# Designing a minibinder against a MobB domain

Target sequence: MKVISVIGYSGSGKTHIIEFLIKKFKTEFDIEVSVIKYIHEHKIDEEGKDSFKFSEVGAVFSVIKNKFNQNAIYLNKKISLDALINWLNKSPYKVDLIIIESFRNVSYPTLLCVKELKDIDTQLNKNVKAISGLITLNKANEKRKDQIPIFSIEQNFERFTKIFKIS

Starting binder, 84 residues: NSDDDEAIFLLFLARRLIDFFSGAESAEIRVTPLSPGRYRLNVEFTLNGKEYEGEKDFDSGFDNDPRDILYGDDDDDGFFFPRR

Co-folded model of the target and the binder:
């Protein structure tokens, strides 16, 4: 089981890249991907739903199952990222790759998604191993400060898997 | 850390509850802390077009099984009552 990090500002192409990776790994490599996403701007639950109402009256967690075989767990308890990763790793179903999305203070190998060159330096950290996103729509942007490669994940998938050591 | 320990316990319990209600058409499950190590489980679910509800208090344990929580002493399906 491998863990990689994906970060980037809104509009960087991050979501598209994550969707591409999930589909490509599943269909071409039989690699099952799970995602842990950090959301800092709003509450996860929608006001007016029963699980939200239960959280307001003191429930520590709730589970909702619908007739479409969808399940959601709402946990109102502090939990570390590493504990979440460990819980997923002990799943009764296959988890080969975990993508952690929008966590900025982590030590996992990181893909930085940006729209423009100017967005790189404010987001770099020692764990960024590659840069991609909407920046790669113009190949002139593939030049690089600090020797971190900038390339299209879709066009250079093998390079991505080698850099991130995903077999 | 102790916060992770309770969160991990609750996440494993949630997984077991999802599995236990896997045959239901829909379910809403709520767990509320009552005191250290003691919880209240509330369940509403639909099975074969009928709605059921139940409530049970239980003590935390490392290997809590939803069957043990909900029934206590084997072979009695009377815990869940039709709502209608």

The target is the molybdopterin-guanine dinucleotide biosynthesis protein B (MobB) domain-containing protein of a Candidatus Lokiarchaeota archaeon. The binder's first helix lies across a largely hydrophobic surface that includes target Phe61, Ile73, Leu75 and Trp87. Beside it, the binder's first strand pairs with the target's backbone from Val60 to Lys67.

Every structure and binding effect described here is computed, not measured. Each step starts from the best design so far and is compared with it.

## Step 1. Positions 3 and 28

Glutamate goes in place of binder Asp3, a helix residue that grazes target Lys77 and Lys78, and serine in place of Glu28, a strand residue that grazes target Val63.

The pair is predicted to stabilize the complex and is carried forward. Glu3 brushes only Lys78, while Ser28 lies lightly against target Phe54, Val63 and Ile64. Removing a charge near hydrophobic side chains may help, but neither substitution can be credited alone.

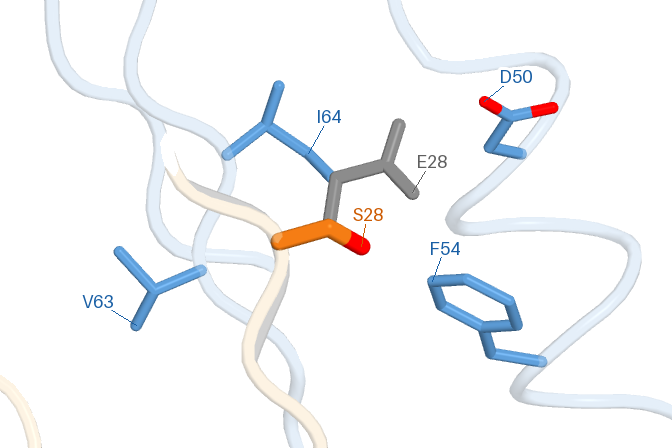
Serine in place of binder Glu28 near target Asp50, Phe54, Val63 and Ile64, with the old side chain gray, the new one orange and target residues blue. Each close-up shows one of several predicted models, with close polar atoms joined by dashes; the text counts only contacts that most of the models share.

## Step 2. Positions 21 and 33

Alanine goes in place of binder Phe21, a helix residue just reaching target Lys65, and leucine in place of Pro33, a strand residue resting on target Val60.

The modelled interface deteriorates. Ala21 still grazes Lys65, but Leu33 only skims target Gly58 and Val60. Binder Ala7 loses target Lys77, and binder Thr32 loses target Ala59. Losing either proline's rigidity or phenylalanine's bulk could be responsible.

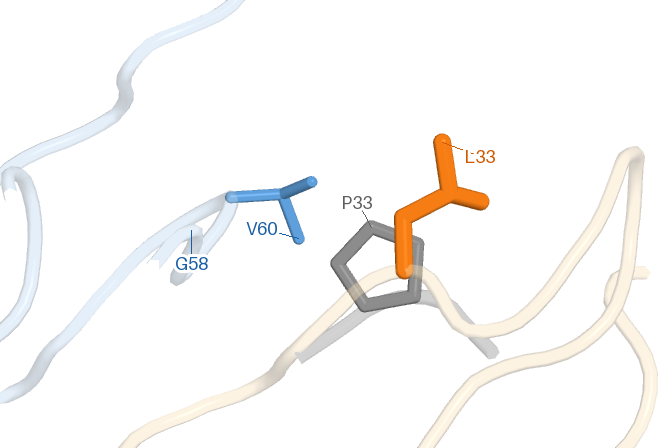
Leucine in place of binder Pro33, with target Gly58 and Val60.

## Step 3. Position 15

Leucine goes in place of binder Arg15. This helix arginine hydrogen-bonds to the backbone of target Trp87 and Lys90 and lies against Trp87, Ser91 and Pro92.

Predicted stability is essentially unchanged, so arginine stays. Leucine gives up the hydrogen bonds and contacts target Trp87, Ser91 and Tyr93. Hydrophobic packing may compensate for the lost polar interactions.

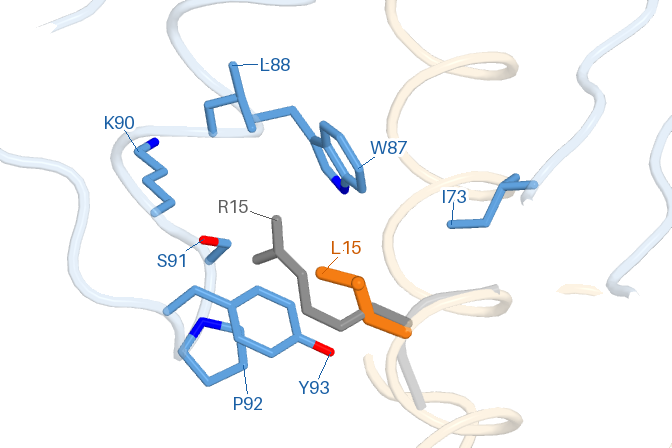
Leucine in place of binder Arg15, with target residues including Trp87, Ser91 and Tyr93.

## Step 4. Position 31

Alanine goes in place of binder Val31, a strand residue that both packs against target Val60 and Phe61 and forms backbone hydrogen bonds with them.

The substitution is computed to be favorable and is kept. Ala31 retains the hydrogen bonds and the Phe61 contact, although its packing with Val60 disappears, as does that of binder Thr32 with target Ala59. Valine usually suits a strand better than alanine, so the gain suggests that space is tight here.

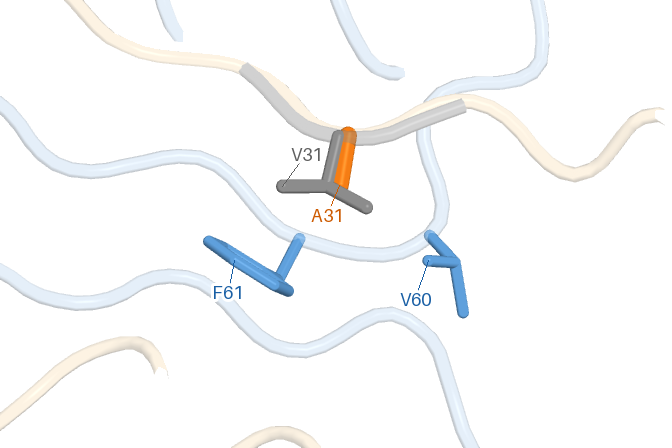
Alanine in place of binder Val31, with target Val60 and Phe61.

## Step 5. Position 26

Glutamate goes in place of binder Ser26, a strand residue in slight contact with target Lys65 and Asn66.

The modelled interface is about as good as before, and serine remains. Glu26 reaches far enough to lie against target Asn66 and Lys67, but contacts at this probably exposed edge seem to be worth little.

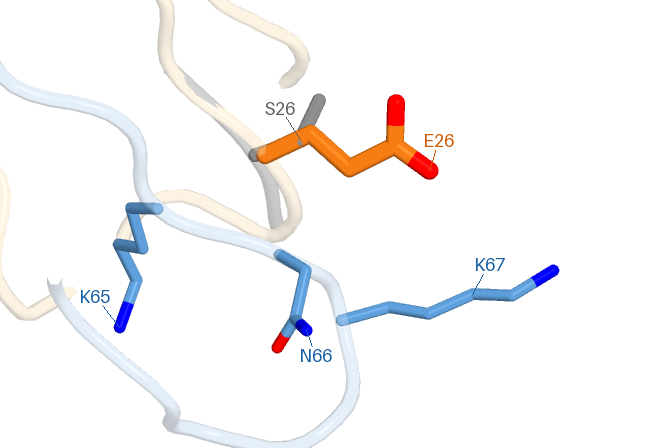
Glutamate in place of binder Ser26, with target Lys65, Asn66 and Lys67.

## Step 6. Position 30

Valine goes in place of binder Arg30, which leans from the strand onto target Phe54.

The computed effect is neutral, and the substitution is not adopted. Valine also meets Phe54, suggesting that nonpolar carbon is enough for this contact and that arginine's charge is dispensable.

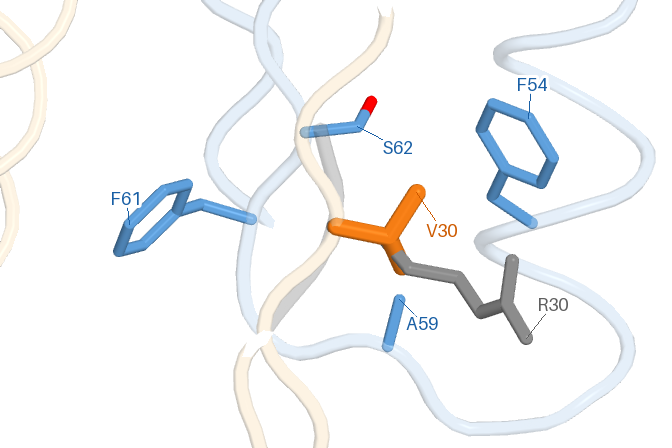
Valine in place of binder Arg30, with target Phe54, Ala59, Phe61 and Ser62.

## Step 7. Position 31

Phenylalanine goes in place of binder Ala31, which touches target Phe61 and pairs with the backbone of Val60 and Phe61.

This is predicted to destabilize the complex severely. Phe31 keeps those interactions, but the binder's helix suffers: Ala7 loses target Lys77, Leu10 loses target Val60, and Leu13 loses target Phe61. The ring probably wedges the helix away. Alanine, valine and phenylalanine thus fare progressively worse with size.

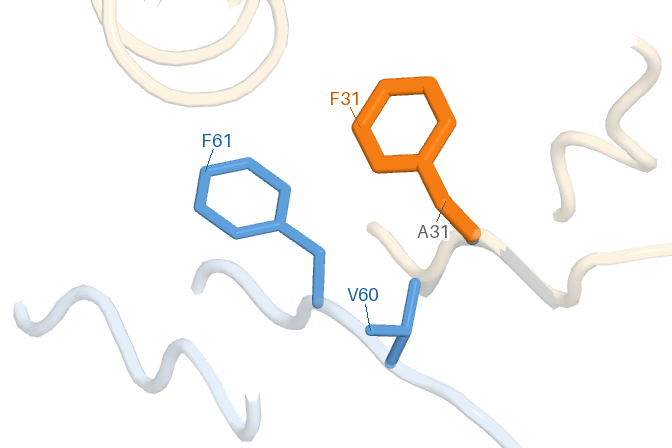
Phenylalanine in place of binder Ala31, with target Val60 and Phe61.

## Step 8. Position 15

Leucine again goes in place of binder Arg15, now with Ala31 present. Arginine still bonds to the backbone of target Trp87 and Lys90.

The prediction shows no appreciable change, and arginine is retained. Leucine settles against target Trp87, Ser91 and Tyr93 as before, so the apparent trade of hydrogen bonds for packing seems independent of position 31.

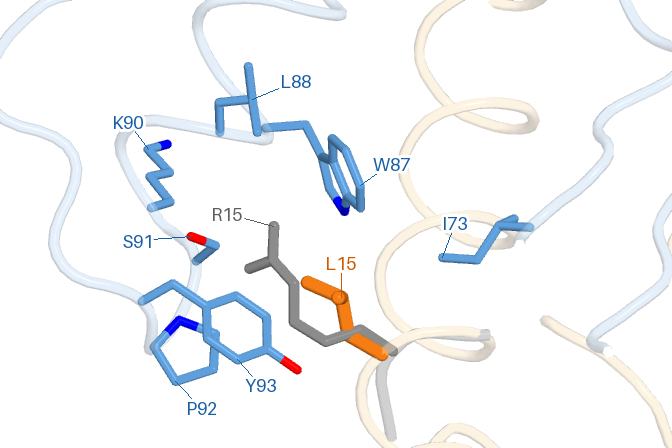
Leucine in place of binder Arg15, with target residues including Trp87, Lys90 and Tyr93.

## Step 9. Position 24

Aspartate goes in place of binder Ala24, which sits in the loop between helix and strand and only brushes target Lys65.

The substitution is computed to be highly unfavorable, and no reliable binding arrangement emerges. So slight an original contact does not explain this. Aspartate may disturb the loop that positions the strand.

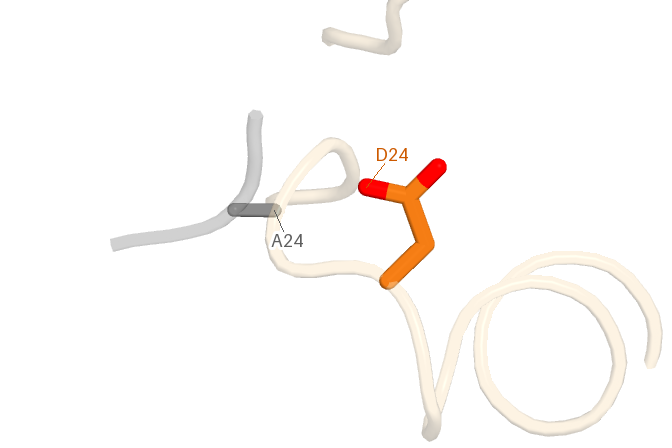
Aspartate in place of binder Ala24, with the variant laid onto the earlier design's pose and no target residue close enough to draw.

## Step 10. Positions 11 and 18

Threonine goes in place of binder Leu11 and methionine in place of Ile18, both on the helix. Leu11 rests on target Leu75 and Trp87, and Ile18 on target Val63, Asn71 and Ile73.

The modelled interface deteriorates sharply. Both new residues keep those partners, and Thr11 shows a backbone hydrogen bond to Trp87. Binder Ser26 gains target Asn66, but binder Asp4 and Ala7 lose target Ala83 and Lys77, respectively. Small, polar threonine may fill a hydrophobic site poorly, though flexible methionine could also be responsible.

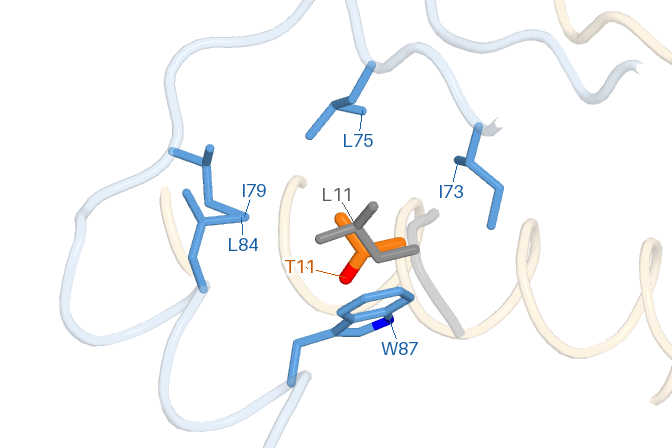
Threonine in place of binder Leu11, with target Ile73, Leu75, Ile79, Leu84 and Trp87.

## Step 11. Position 15

Tryptophan goes in place of binder Arg15, with its hydrogen bonds and its packing against target Trp87, Ser91 and Pro92.

The complex is predicted to be about equally stable, so arginine stays. Trp15 lacks the hydrogen bonds but keeps the packing and adds target Tyr93. Binder Arg30 gains target Ala59, while binder Ala7 loses target Lys77. This site appears roomy enough for very different side chains.

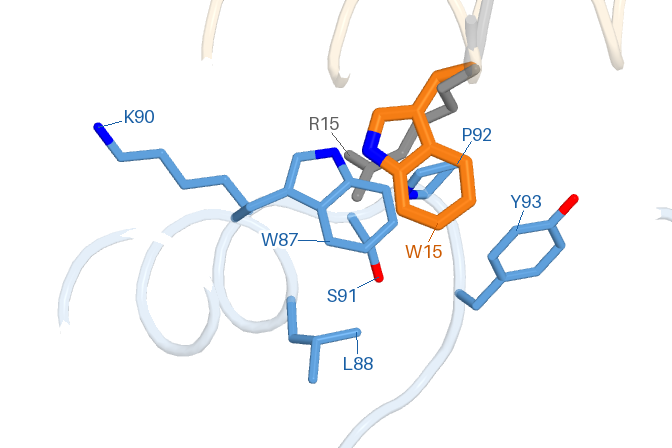
Tryptophan in place of binder Arg15, with target residues including Trp87, Pro92 and Tyr93.

## Step 12. Positions 6 and 11

On the binder's helix, aspartate goes in place of Glu6, which lies against target Lys77, and isoleucine in place of Leu11, which contacts target Leu75 and Trp87.

Together they are computed to be unfavorable. Asp6 forms a salt bridge with Lys77. Ile11 keeps Trp87, with a backbone hydrogen bond, but trades Leu75 for target Ile79, and binder Leu10 also loses Leu75. Both new residues suit helices less well than the old ones, so either could be costly.

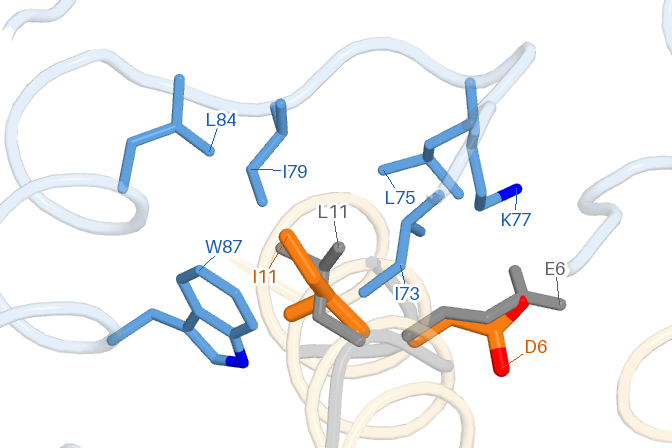
Isoleucine in place of binder Leu11 and aspartate in place of Glu6, with target residues including Leu75, Lys77, Ile79 and Trp87.

## Step 13. Position 13

Alanine goes in place of binder Leu13, a helix residue resting on target Phe61.

The modelled interface improves, and alanine is carried forward. Ala13 still touches Phe61, and Leu41 from the binder's second strand now joins it. Binder Ser28 gains a hydrogen bond to target Asp50, while binder Pro33 loses target Val60. The smaller side chain plausibly lets the binder close around Phe61.

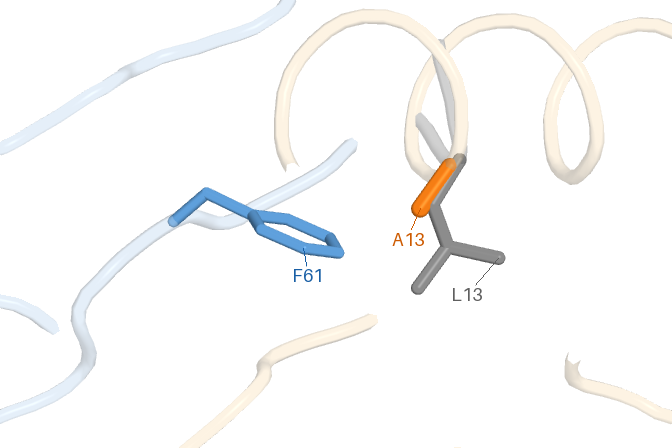
Alanine in place of binder Leu13, with target Phe61.

## Step 14. Position 14

Tyrosine goes in place of binder Ala14, which points from the helix onto target Phe61 and Ile73.

The predicted destabilization is large, and the binder can no longer be placed with confidence. The likely reason is that a space snug around a methyl group cannot admit an aromatic ring.

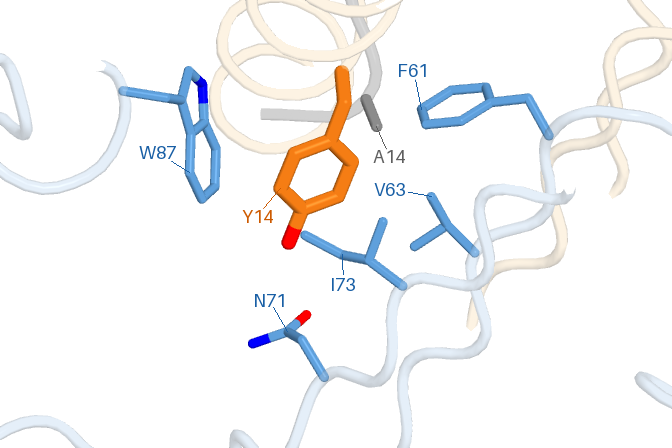
Tyrosine in place of binder Ala14, with target Phe61, Val63, Asn71, Ile73 and Trp87.

## Step 15. Positions 26 and 30

On the binder's strand, glutamate goes in place of Ser26, which grazes target Lys65 and Asn66, and valine in place of Arg30, which touches target Phe54.

The combination is computed to be neutral and is set aside. Glu26 contacts Asn66 and forms a salt bridge with target Lys67, and Val30 keeps Phe54. However, binder Ala13 loses target Phe61, and binder Ser28 loses its bond to target Asp50. These shifts may cancel, or each may matter little.

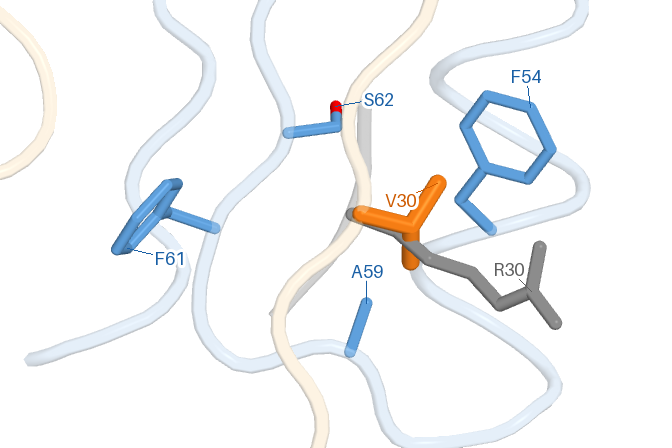
Valine in place of binder Arg30, with target Phe54, Ala59, Phe61 and Ser62.

## Step 16. Positions 6 and 15

Aspartate goes in place of binder Glu6, beside target Lys77, and leucine in place of Arg15, which bonds to the backbone of target Trp87 and Lys90.

The pair is predicted to destabilize the complex. Asp6 forms its salt bridge with Lys77, and Leu15 meets target Trp87, Ser91 and Tyr93, but binder Ala13 and Leu41 both lose target Phe61. Since Leu15 alone was neutral in earlier designs, suspicion falls on Asp6, although it is never tested alone.

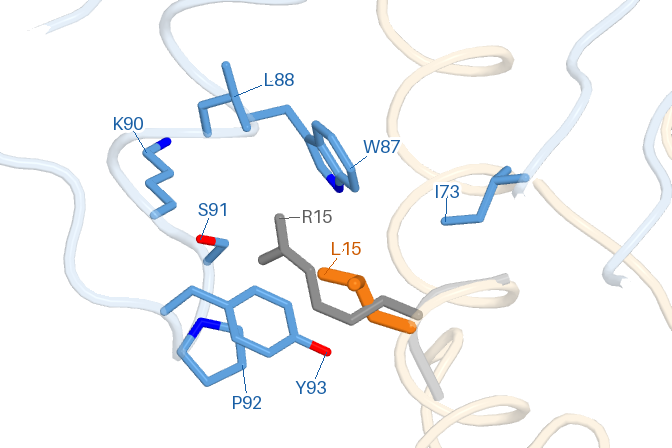
Leucine in place of binder Arg15, with target residues including Trp87, Ser91 and Tyr93.

## The final design and what the target wants

The best design overall comes from step 13 and differs from the start by Glu3, Ala13, Ser28 and Ala31. Its interface is confidently modelled and is predicted to be far more favorable than the starting one.

Final binder: NSEDDEAIFLLFAARRLIDFFSGAESASIRATPLSPGRYRLNVEFTLNGKEYEGEKDFDSGFDNDPRDILYGDDDDDGFFFPRR

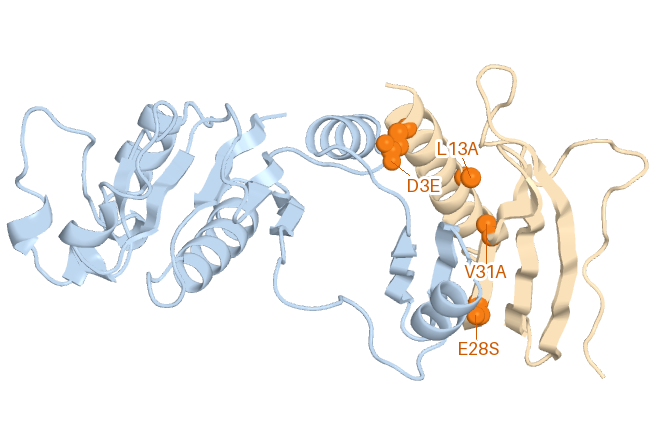
The final complex, with the target pale blue, the binder pale orange and side chains that differ from the start as orange spheres.

The predictions favor a close fit around target Phe61, with small side chains at binder positions 13, 14 and 31. Alanine does best among the residues tried at each, and aromatic rings at 14 or 31 are best avoided.

The rest of the modelled hydrophobic contact comes largely from binder Leu10, Leu11, Phe12, Leu17 and Ile18, which cover target Val60, Phe61, Val63, Ile73, Leu75 and Trp87. Binder residues 25, 27, 29 and 31 supply the backbone pairing, and Asp4 hydrogen-bonds to target Ser80. Many of these positions are never varied, so their preferences remain open.

The predictions allow arginine, leucine or tryptophan at binder position 15, serine or glutamate at 26, and arginine or valine at 30. They favor keeping Ala24 over aspartate and, on evidence from paired substitutions only, keeping Glu3, Glu6, Leu11, Ile18, Phe21, Ser28 and Pro33. Designs that add a salt bridge to target Lys67 or Lys77 show no computed gain, whereas relieving apparent crowding around Phe61 is favorable.